The binding site on this type II toxin-antitoxin system MqsA family antitoxin, from Collinsella, poses a problem of mixed chemistry. Methionine, alanine and leucine side chains share the surface with threonines, several acids and an arginine, so a binder must cover nonpolar groups without stranding polar ones away from water.

The target sequence is: MRCMECGKEMQFTTAPMTEIYRGEKITVKGIEHYVCECGNDEMTTTEATKLAHALASQYAKAHELLSPSDIKDLRSDLGLTQHEFESLLGVSKPTASRWENGASQQSITANNLMKLIRDVPEVRTYLGLSSGEMASRLNASRFSVILGGEAPAYRDSAPLADENAFRLEM

The starting minibinder, 77 residues long, is: GKEAKRKLNEKIDKMIAFAEKELPDHPDFLILAFRYFKRVKKSKKPRTVEEVVAYIAKLMREQNLSQYIEPLRQVVQ

Backbone model:
């Protein structure tokens, strides 16, 4: 590959890369890229995607961010659609979908709000997620549909168990 | 010249602001674009705004972001 700056042949490398991600220095290994003696470097779109995923992954670990499945489980436990969840958190459509499928990563602020909603009953009450409001928002899975046989292992939605649905202190 | 470089860097800053505002959920594009912008700002090689825009447009096409090409051009006009 020839350098766009000086026209010399660039050198392939997998040397560690340090990037600023969300204001923090994160070092990532194993990203294929090309460097030139003039200081220029290049990478493919495929490698840029790998770098972005690695940065997001290391950032999530360092800050204990909820995983995509953790976010989906929280929303499901609250009995909310993605749109209702977005309204609850004050974020725009289609943010919940993108968090849940891993297409984007939540801010630390949104992460902490979700953890508080999950873990602190008083926060759920403040946000209008009391048992009555949660019950009125639920429209699915309160009962299994029985088709041709035994009912599956059925249970009511966990969010109807109010602030206790998220308490681990038993 | 120095004045031409200053004007180019001002246009680059507008492109950075556009990308941060309109494309925050595309980190692979942002990584490539911002690395290129940093390189252009530090380079002694003269470049026009048109050349810089053409490179960013190429990245946008490669990543199925072509709908942002014309808005980007308008930001730097």
């Amino acid at each position: 590959m020839r350098c766009m700056e000086c026209g010399k042949e660039m050198q392939f490398t997998t040397a560690p890369m340090t990037e600023i991600y969300r204001g923090e220095k994160i070092t990532v290994k194993g990203i294929e890229h090309y460097v030139c003696e003039c200081g220029n470097d290049e990478m493919t779109t495929t490698e840029a995607t790998k770098l972005a995923h690695a940065l997001a992954s290391q950032y999530a670990k360092a800050h204990e961010l909820l995983s995509p499945s953790d976010i989906k489980d929280l929303r499901s436990d609250l009995g909310l659609t993605q749109h209702e969840f977005e309204s609850l958190l004050g974020v725009s459509k289609p943010t919940a979908s993108r968090w849940e499928n891993g297409a984007s990563q939540q801010s630390i602020t949104a992460n902490n709000l979700m953890k508080l909603i999950r873990d602190v009953p008083e926060v759920r009450t403040y946000l209008g997620l009391s048992s009555g409001e949660m019950a009125s928002r639920l429209n699915a899975s309160r009962f299994s549909v029985i088709l041709g046989g035994e009912a599956p292992a059925y249970r009511d939605s966990a969010p109807l168990a109010d602030e206790n649905a998220f308490r681990l202190e038993m | 010249g120095k004045e031409a470089k200053r004007k180019l860097n001002e246009k680059i800053d507008k492109m950075i602001a556009f990308a941060e505002k309109e494309l925050p959920d595309h980190p692979d594009f942002l990584i490539l674009a911002f690395r290129y912008f940093k390189r252009v700002k530090k380079s002694k090689k003269p470049r026009t705004v048109e050349e810089v825009v053409a490179y960013i447009a190429k990245l946008m096409r490669e990543q199925n972001l072509s709908q942002y090409i014309e808005p980007l051009r308008q930001v730097v006009q």

The binder meets the site mainly through its second helix, helped by loops and the third helix. All structures and binding outcomes here are computed, not measured. Each step mutates the parent sequence, meaning the best binder so far, and is compared with it.

## Step 1: Lys45→Glu

Lys45, in a binder loop, hydrogen bonds to the backbone of target Met4. Reversing its charge is expected to reduce affinity, and the model cannot place the variant reliably. Glutamate cannot donate that bond and may be repelled by target Glu5.

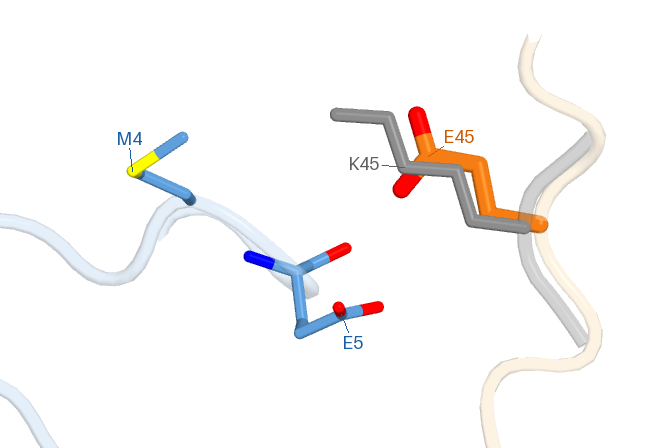
Lys45→Glu on the parent's pose near target Met4 and Glu5, with the old side chain gray, the new one orange and target residues blue. Each close-up shows one of several predicted models, with close polar atoms joined by dashes; the text follows the consensus of the predictions, so the two can differ.

## Step 2: Ile31→Leu

Ile31, on the second helix, rests against target Leu51 and Ala52. Predicted binding is essentially unchanged, so isoleucine stays. Leucine touches target Leu51 and Phe166, while both it and binder Pro27 lose target Ala52, apparently an even trade of nonpolar contacts.

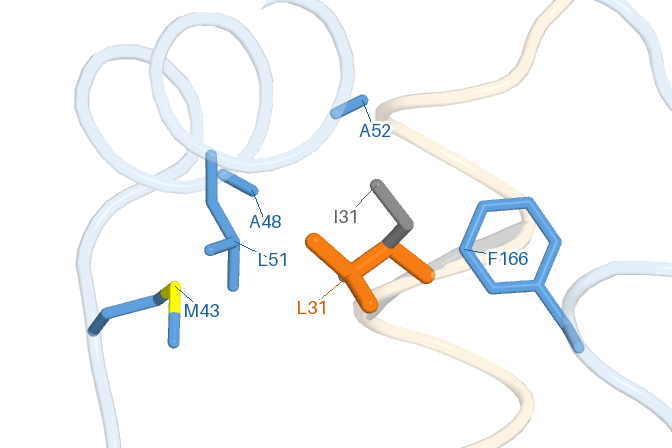
Ile31→Leu, with the parent overlaid on the new pose, among target Met43, Ala48, Leu51, Ala52 and Phe166.

## Step 3: Lys45→Gly/Arg47→Met

These loop residues bond to the backbone of target Met4 and form a salt bridge with target Glu5, respectively. The calculation disfavors the pair and finds no dependable binding mode. Removing two positive charges near an acid is a plausible cause.

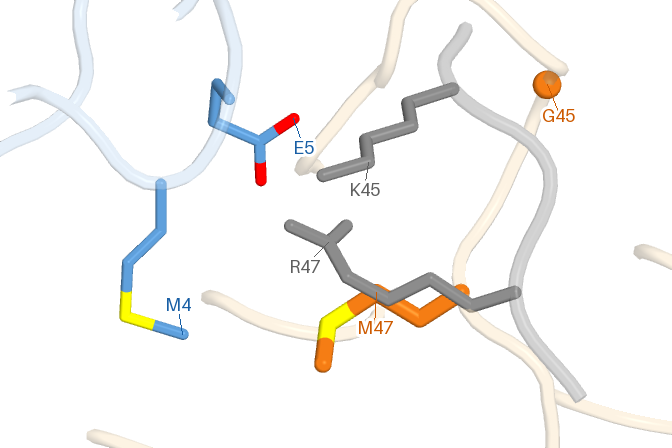
Lys45→Gly/Arg47→Met on the parent's pose, beside target Met4 and Glu5.

## Step 4: Arg35→Lys/Tyr55→Gln

Arg35, on the second helix, pairs with target Glu19 and Asp41 and touches Met43; Tyr55, on the third, covers target Met4. Together the mutations are predicted to diminish binding, leaving the pose uncertain. Losing the aromatic ring may matter, although the two effects cannot be separated here.

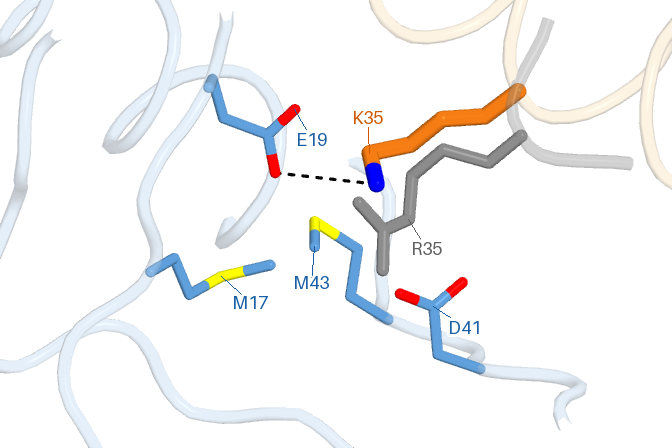
Arg35→Lys with target Met17, Glu19, Asp41 and Met43.

## Step 5: Leu32→Gln

Leu32, on the second helix, nestles against target Met43 and Ala48. By the model, the glutamine variant is less likely to bind. No clear complex emerges, probably because an amide gives up water for little return on this nonpolar patch.

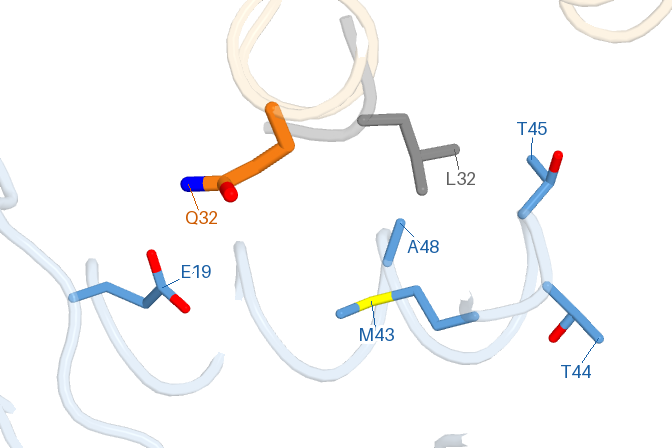
Leu32→Gln on the parent's pose, near target Met43, Thr45 and Ala48.

## Step 6: Asp25→Leu/Lys45→Arg

Loop residue Asp25 forms a salt bridge with target Arg98 and touches Ser104, while Lys45 bonds to the backbone of target Met4. The combination is expected to reduce affinity, and its contacts are unresolved. Since arginine preserves the charge at position 45, the lost acid is the likelier cause.

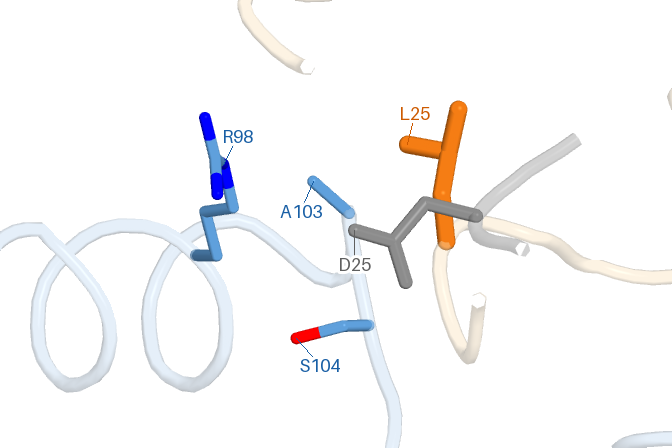
Asp25→Leu with target Arg98, Ala103 and Ser104.

## Step 7: Asp28→Asn/Gln63→Tyr

Asp28, on the second helix, touches target Ala48 and hydrogen bonds to Thr49; Gln63, on the third, meets target Thr45. This variant is disfavored by the calculation and has no trustworthy placement. Asparagine may accept the hydrogen bond less well, but either mutation could be responsible.

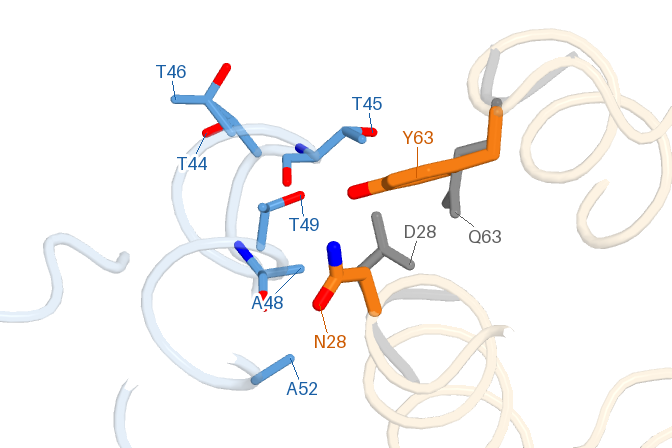
Asp28→Asn/Gln63→Tyr on the parent's pose, near target Thr45, Ala48 and Thr49.

## Step 8: Gln63→Phe

Gln63, lying against target Thr45, now changes alone. The mutation is predicted to boost binding greatly and enters the parent sequence. Phenylalanine touches the same threonine, and binder Glu62 joins it. A nonpolar ring may cover the threonine's methyl group better, though so modest a change in contacts does not fully explain the gain.

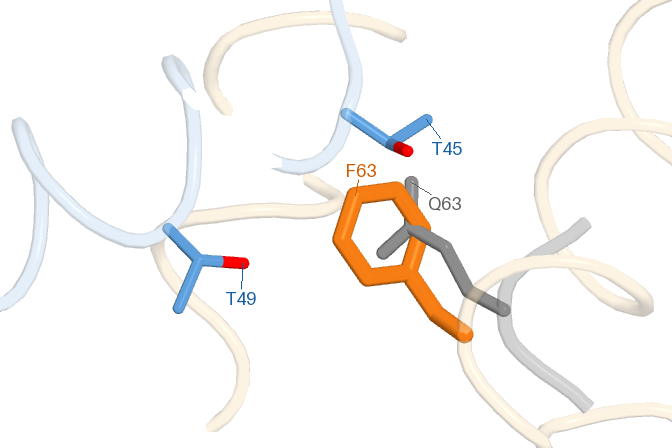
Gln63→Phe with target Thr45 and Thr49.

## Step 9: Asp25→Ala/Arg47→Leu

Asp25 and Arg47 form salt bridges with target Arg98 and Glu5, respectively. Replacing both is predicted to diminish binding. Ala25 only grazes target Ala103, Leu47 makes no lasting contact, and binder Arg39 loses its bond to the backbone of target Asp41. The missing charge pairs probably contribute.

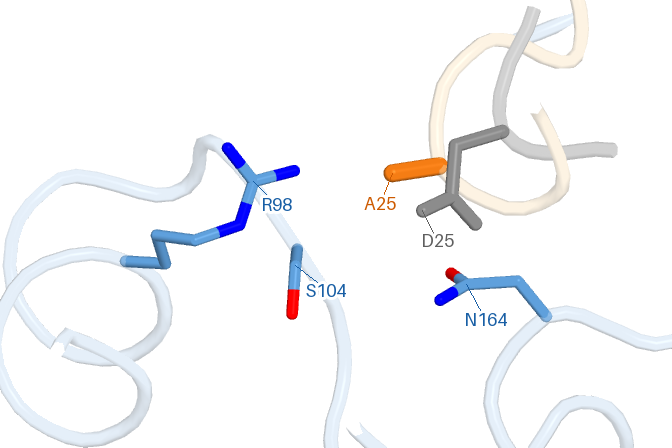
Asp25→Ala with target Arg98, Ser104 and Asn164.

## Step 10: Leu32→Gln/Arg47→Tyr

In this parent, Leu32 contacts target Met43, Thr45 and Ala48, and Arg47 pairs with target Glu5. The calculation strongly disfavors the double mutation and settles on no pose. This agrees with the cost of Gln32 in step 5, though Tyr47 may add to it.

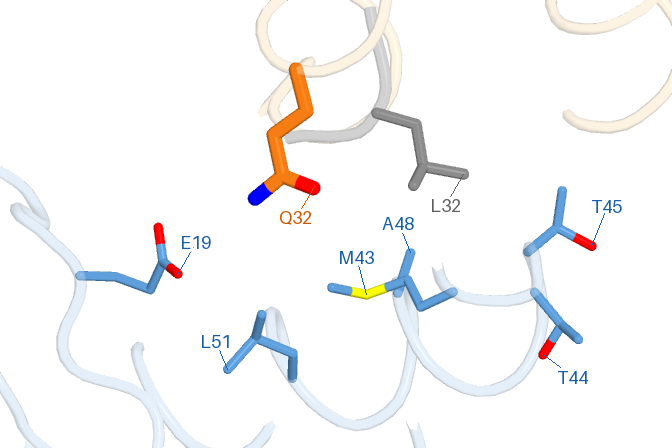
Leu32→Gln on the parent's pose, near target Met43, Thr45, Ala48 and Leu51.

## Step 11: Leu32→Gly

Glycine removes the side chain lying among target Met43, Thr45 and Ala48. It is expected to reduce affinity sharply, and the binder's position becomes uncertain. Glycine can destabilize a helix, but taken with glutamine, the result suggests a need for nonpolar bulk.

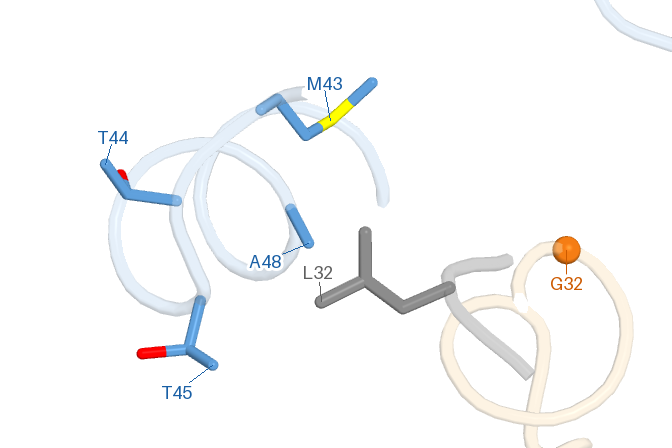
Leu32→Gly on the parent's pose, beside target Met43, Thr44, Thr45 and Ala48.

## Step 12: Arg35→Lys/Arg47→Glu

Arg35 bridges target Glu19 and Asp41 and touches Met43, while Arg47 pairs with target Glu5. The mutations are expected to enhance affinity, and both are carried forward. Lys35 keeps both salt bridges and leans on target Asp41 instead of Met43. Glu47 has no stable partner, but binder Lys45 now touches target Glu5 and bonds to its backbone. Lysine may fit the acidic pair better, though neither mutation is tested alone.

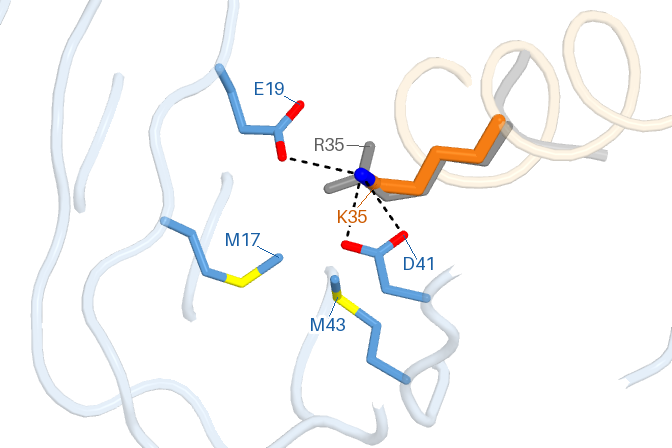
Arg35→Lys among target Met17, Glu19, Asp41 and Met43.

## Step 13: Lys45→Asn/Phe63→Gln

Lys45 bonds to the backbone of target Met4 and Glu5, and Phe63 covers target Thr45. By the model, this variant is far less likely to bind, with no reliable arrangement. Undoing step 8 could account for much of that, and the shorter Asn45 may also contribute.

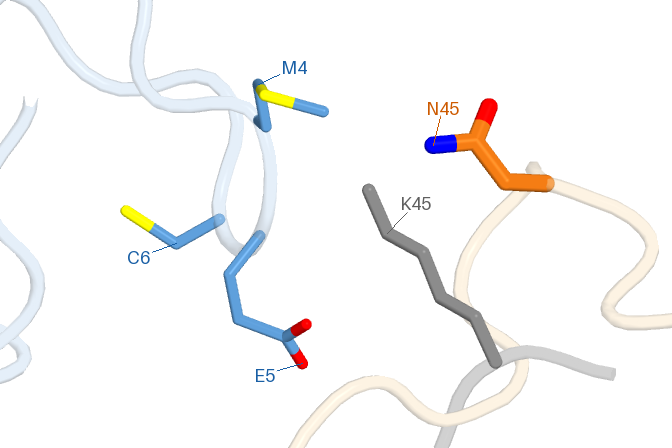
Lys45→Asn on the parent's pose, near target Met4, Glu5 and Cys6.

## Step 14: Arg39→Met/Glu47→Arg

Arg39, on the second helix, lies against target Glu5 and Asn40, while Glu47 has no persistent contact. The calculation favors the pair, which joins the parent sequence. Met39 keeps those neighbors and adds target Met4; Arg47 regains its salt bridge to target Glu5 as binder Lys45 lets go of that residue. Added nonpolar packing and restored charge pairing may both help.

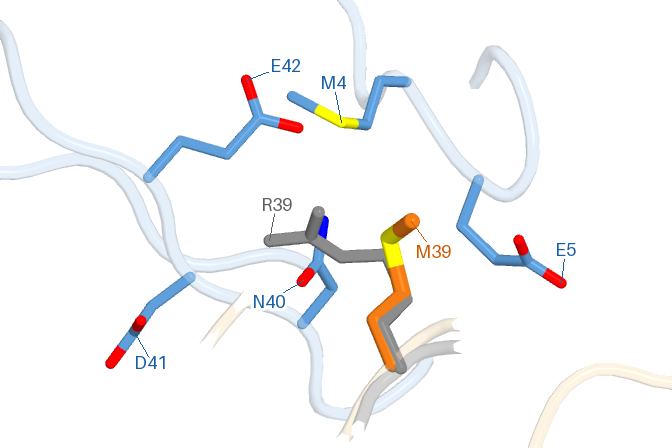
Arg39→Met with target Met4, Glu5, Asn40, Asp41 and Glu42.

## Step 15: Asp25→Thr/Met39→Arg

Asp25 pairs with target Arg98 and hydrogen bonds to Ser104; Met39 touches target Met4, Glu5 and Asn40. The change is predicted to diminish binding. Thr25 touches target Arg98 and Ala103 without a salt bridge, and binder Pro27 loses target Tyr21. Arg39 gives up target Met4 but bonds to Glu5, Asn40 and Asp41, while binder Lys45 bonds to the target's Met4 backbone. The added polar bonds apparently do not repay the losses.

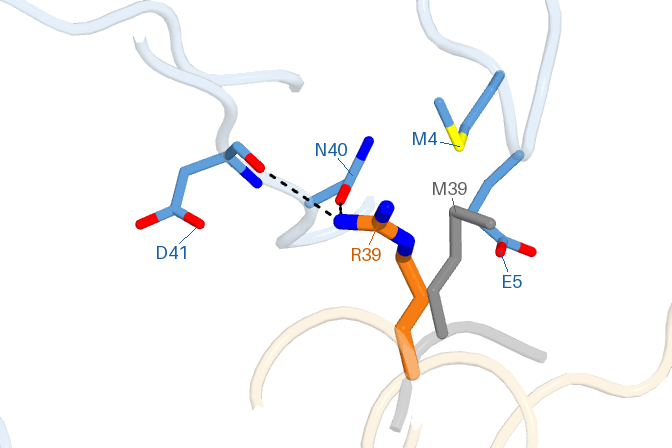
Met39→Arg with target Met4, Glu5, Asn40 and Asp41.

## Step 16: Asp25→Trp/Lys35→Tyr

Asp25 pairs with target Arg98, and Lys35 with target Glu19 and Asp41. The two aromatics are heavily disfavored by the calculation, which yields no convincing complex. Lost charge pairing at both sites, perhaps with crowding, is the likely reason.

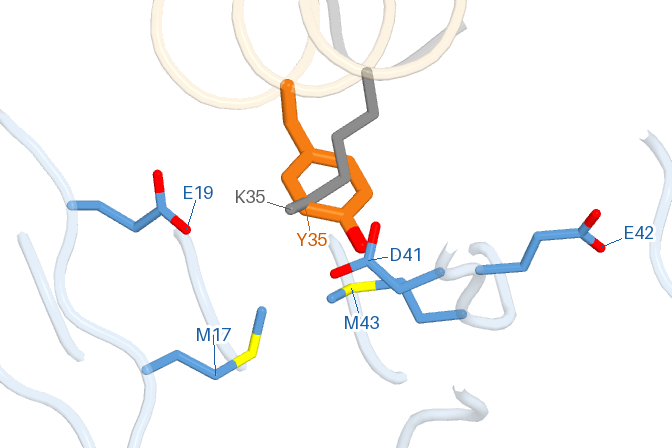
Lys35→Tyr with target Met17, Glu19, Asp41, Glu42 and Met43.

## Step 17: Pro27→Val/Glu62→Asn

Pro27, on the second helix, touches target Tyr21 and Ala52; Glu62, on the third, touches target Thr45. Expected affinity stays about level, and the parent sequence is retained. Val27 keeps the same partners, Asn62 only brushes target Thr45, and binder Lys35 gains packing against target Asp41. Valine seems to supply much the same nonpolar surface as proline.

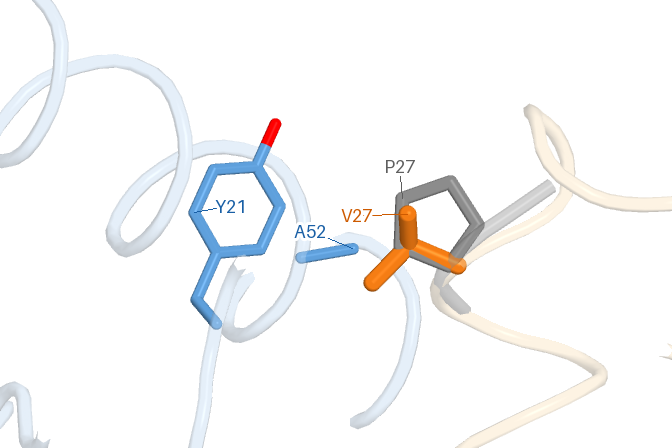
Pro27→Val with target Tyr21 and Ala52.

## What the predictions favor

The best design comes from step 14 and is predicted to bind far better than the start. It carries Arg35→Lys/Arg39→Met/Gln63→Phe, with position 47 back at arginine.

Its sequence is: GKEAKRKLNEKIDKMIAFAEKELPDHPDFLILAFKYFKMVKKSKKPRTVEEVVAYIAKLMREFNLSQYIEPLRQVVQ

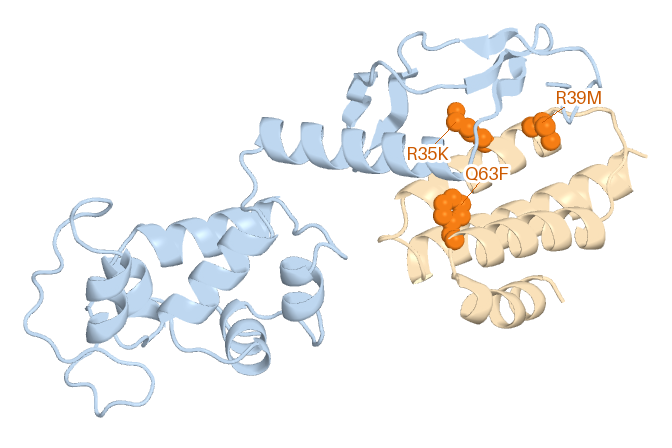
The final complex, with the target pale blue, the binder pale orange and side chains that differ from the start as orange spheres.

The predictions favor a nonpolar center, with binder Leu32 against target Met43, Thr45 and Ala48, and binder Phe63 over target Thr45. Single mutations support both choices. Binder position 31 accepts isoleucine or leucine, and positions 27 and 62 tolerate the one joint change tried. Binder Tyr36, Met39 and Tyr55 gather around target Met4, though their separate contributions are unknown.

Around this center, the model prefers matched polar groups, on evidence from paired mutations: binder Asp25 for target Arg98, Asp28 for target Thr49, and Lys35 for target Glu19 and Asp41. Binder Arg47 pairs with target Glu5 but appears replaceable in some settings. The changes to avoid, by these predictions, are a polar or missing side chain at binder position 32, an acid at 45, and combinations that strip the charge from 25 or 35.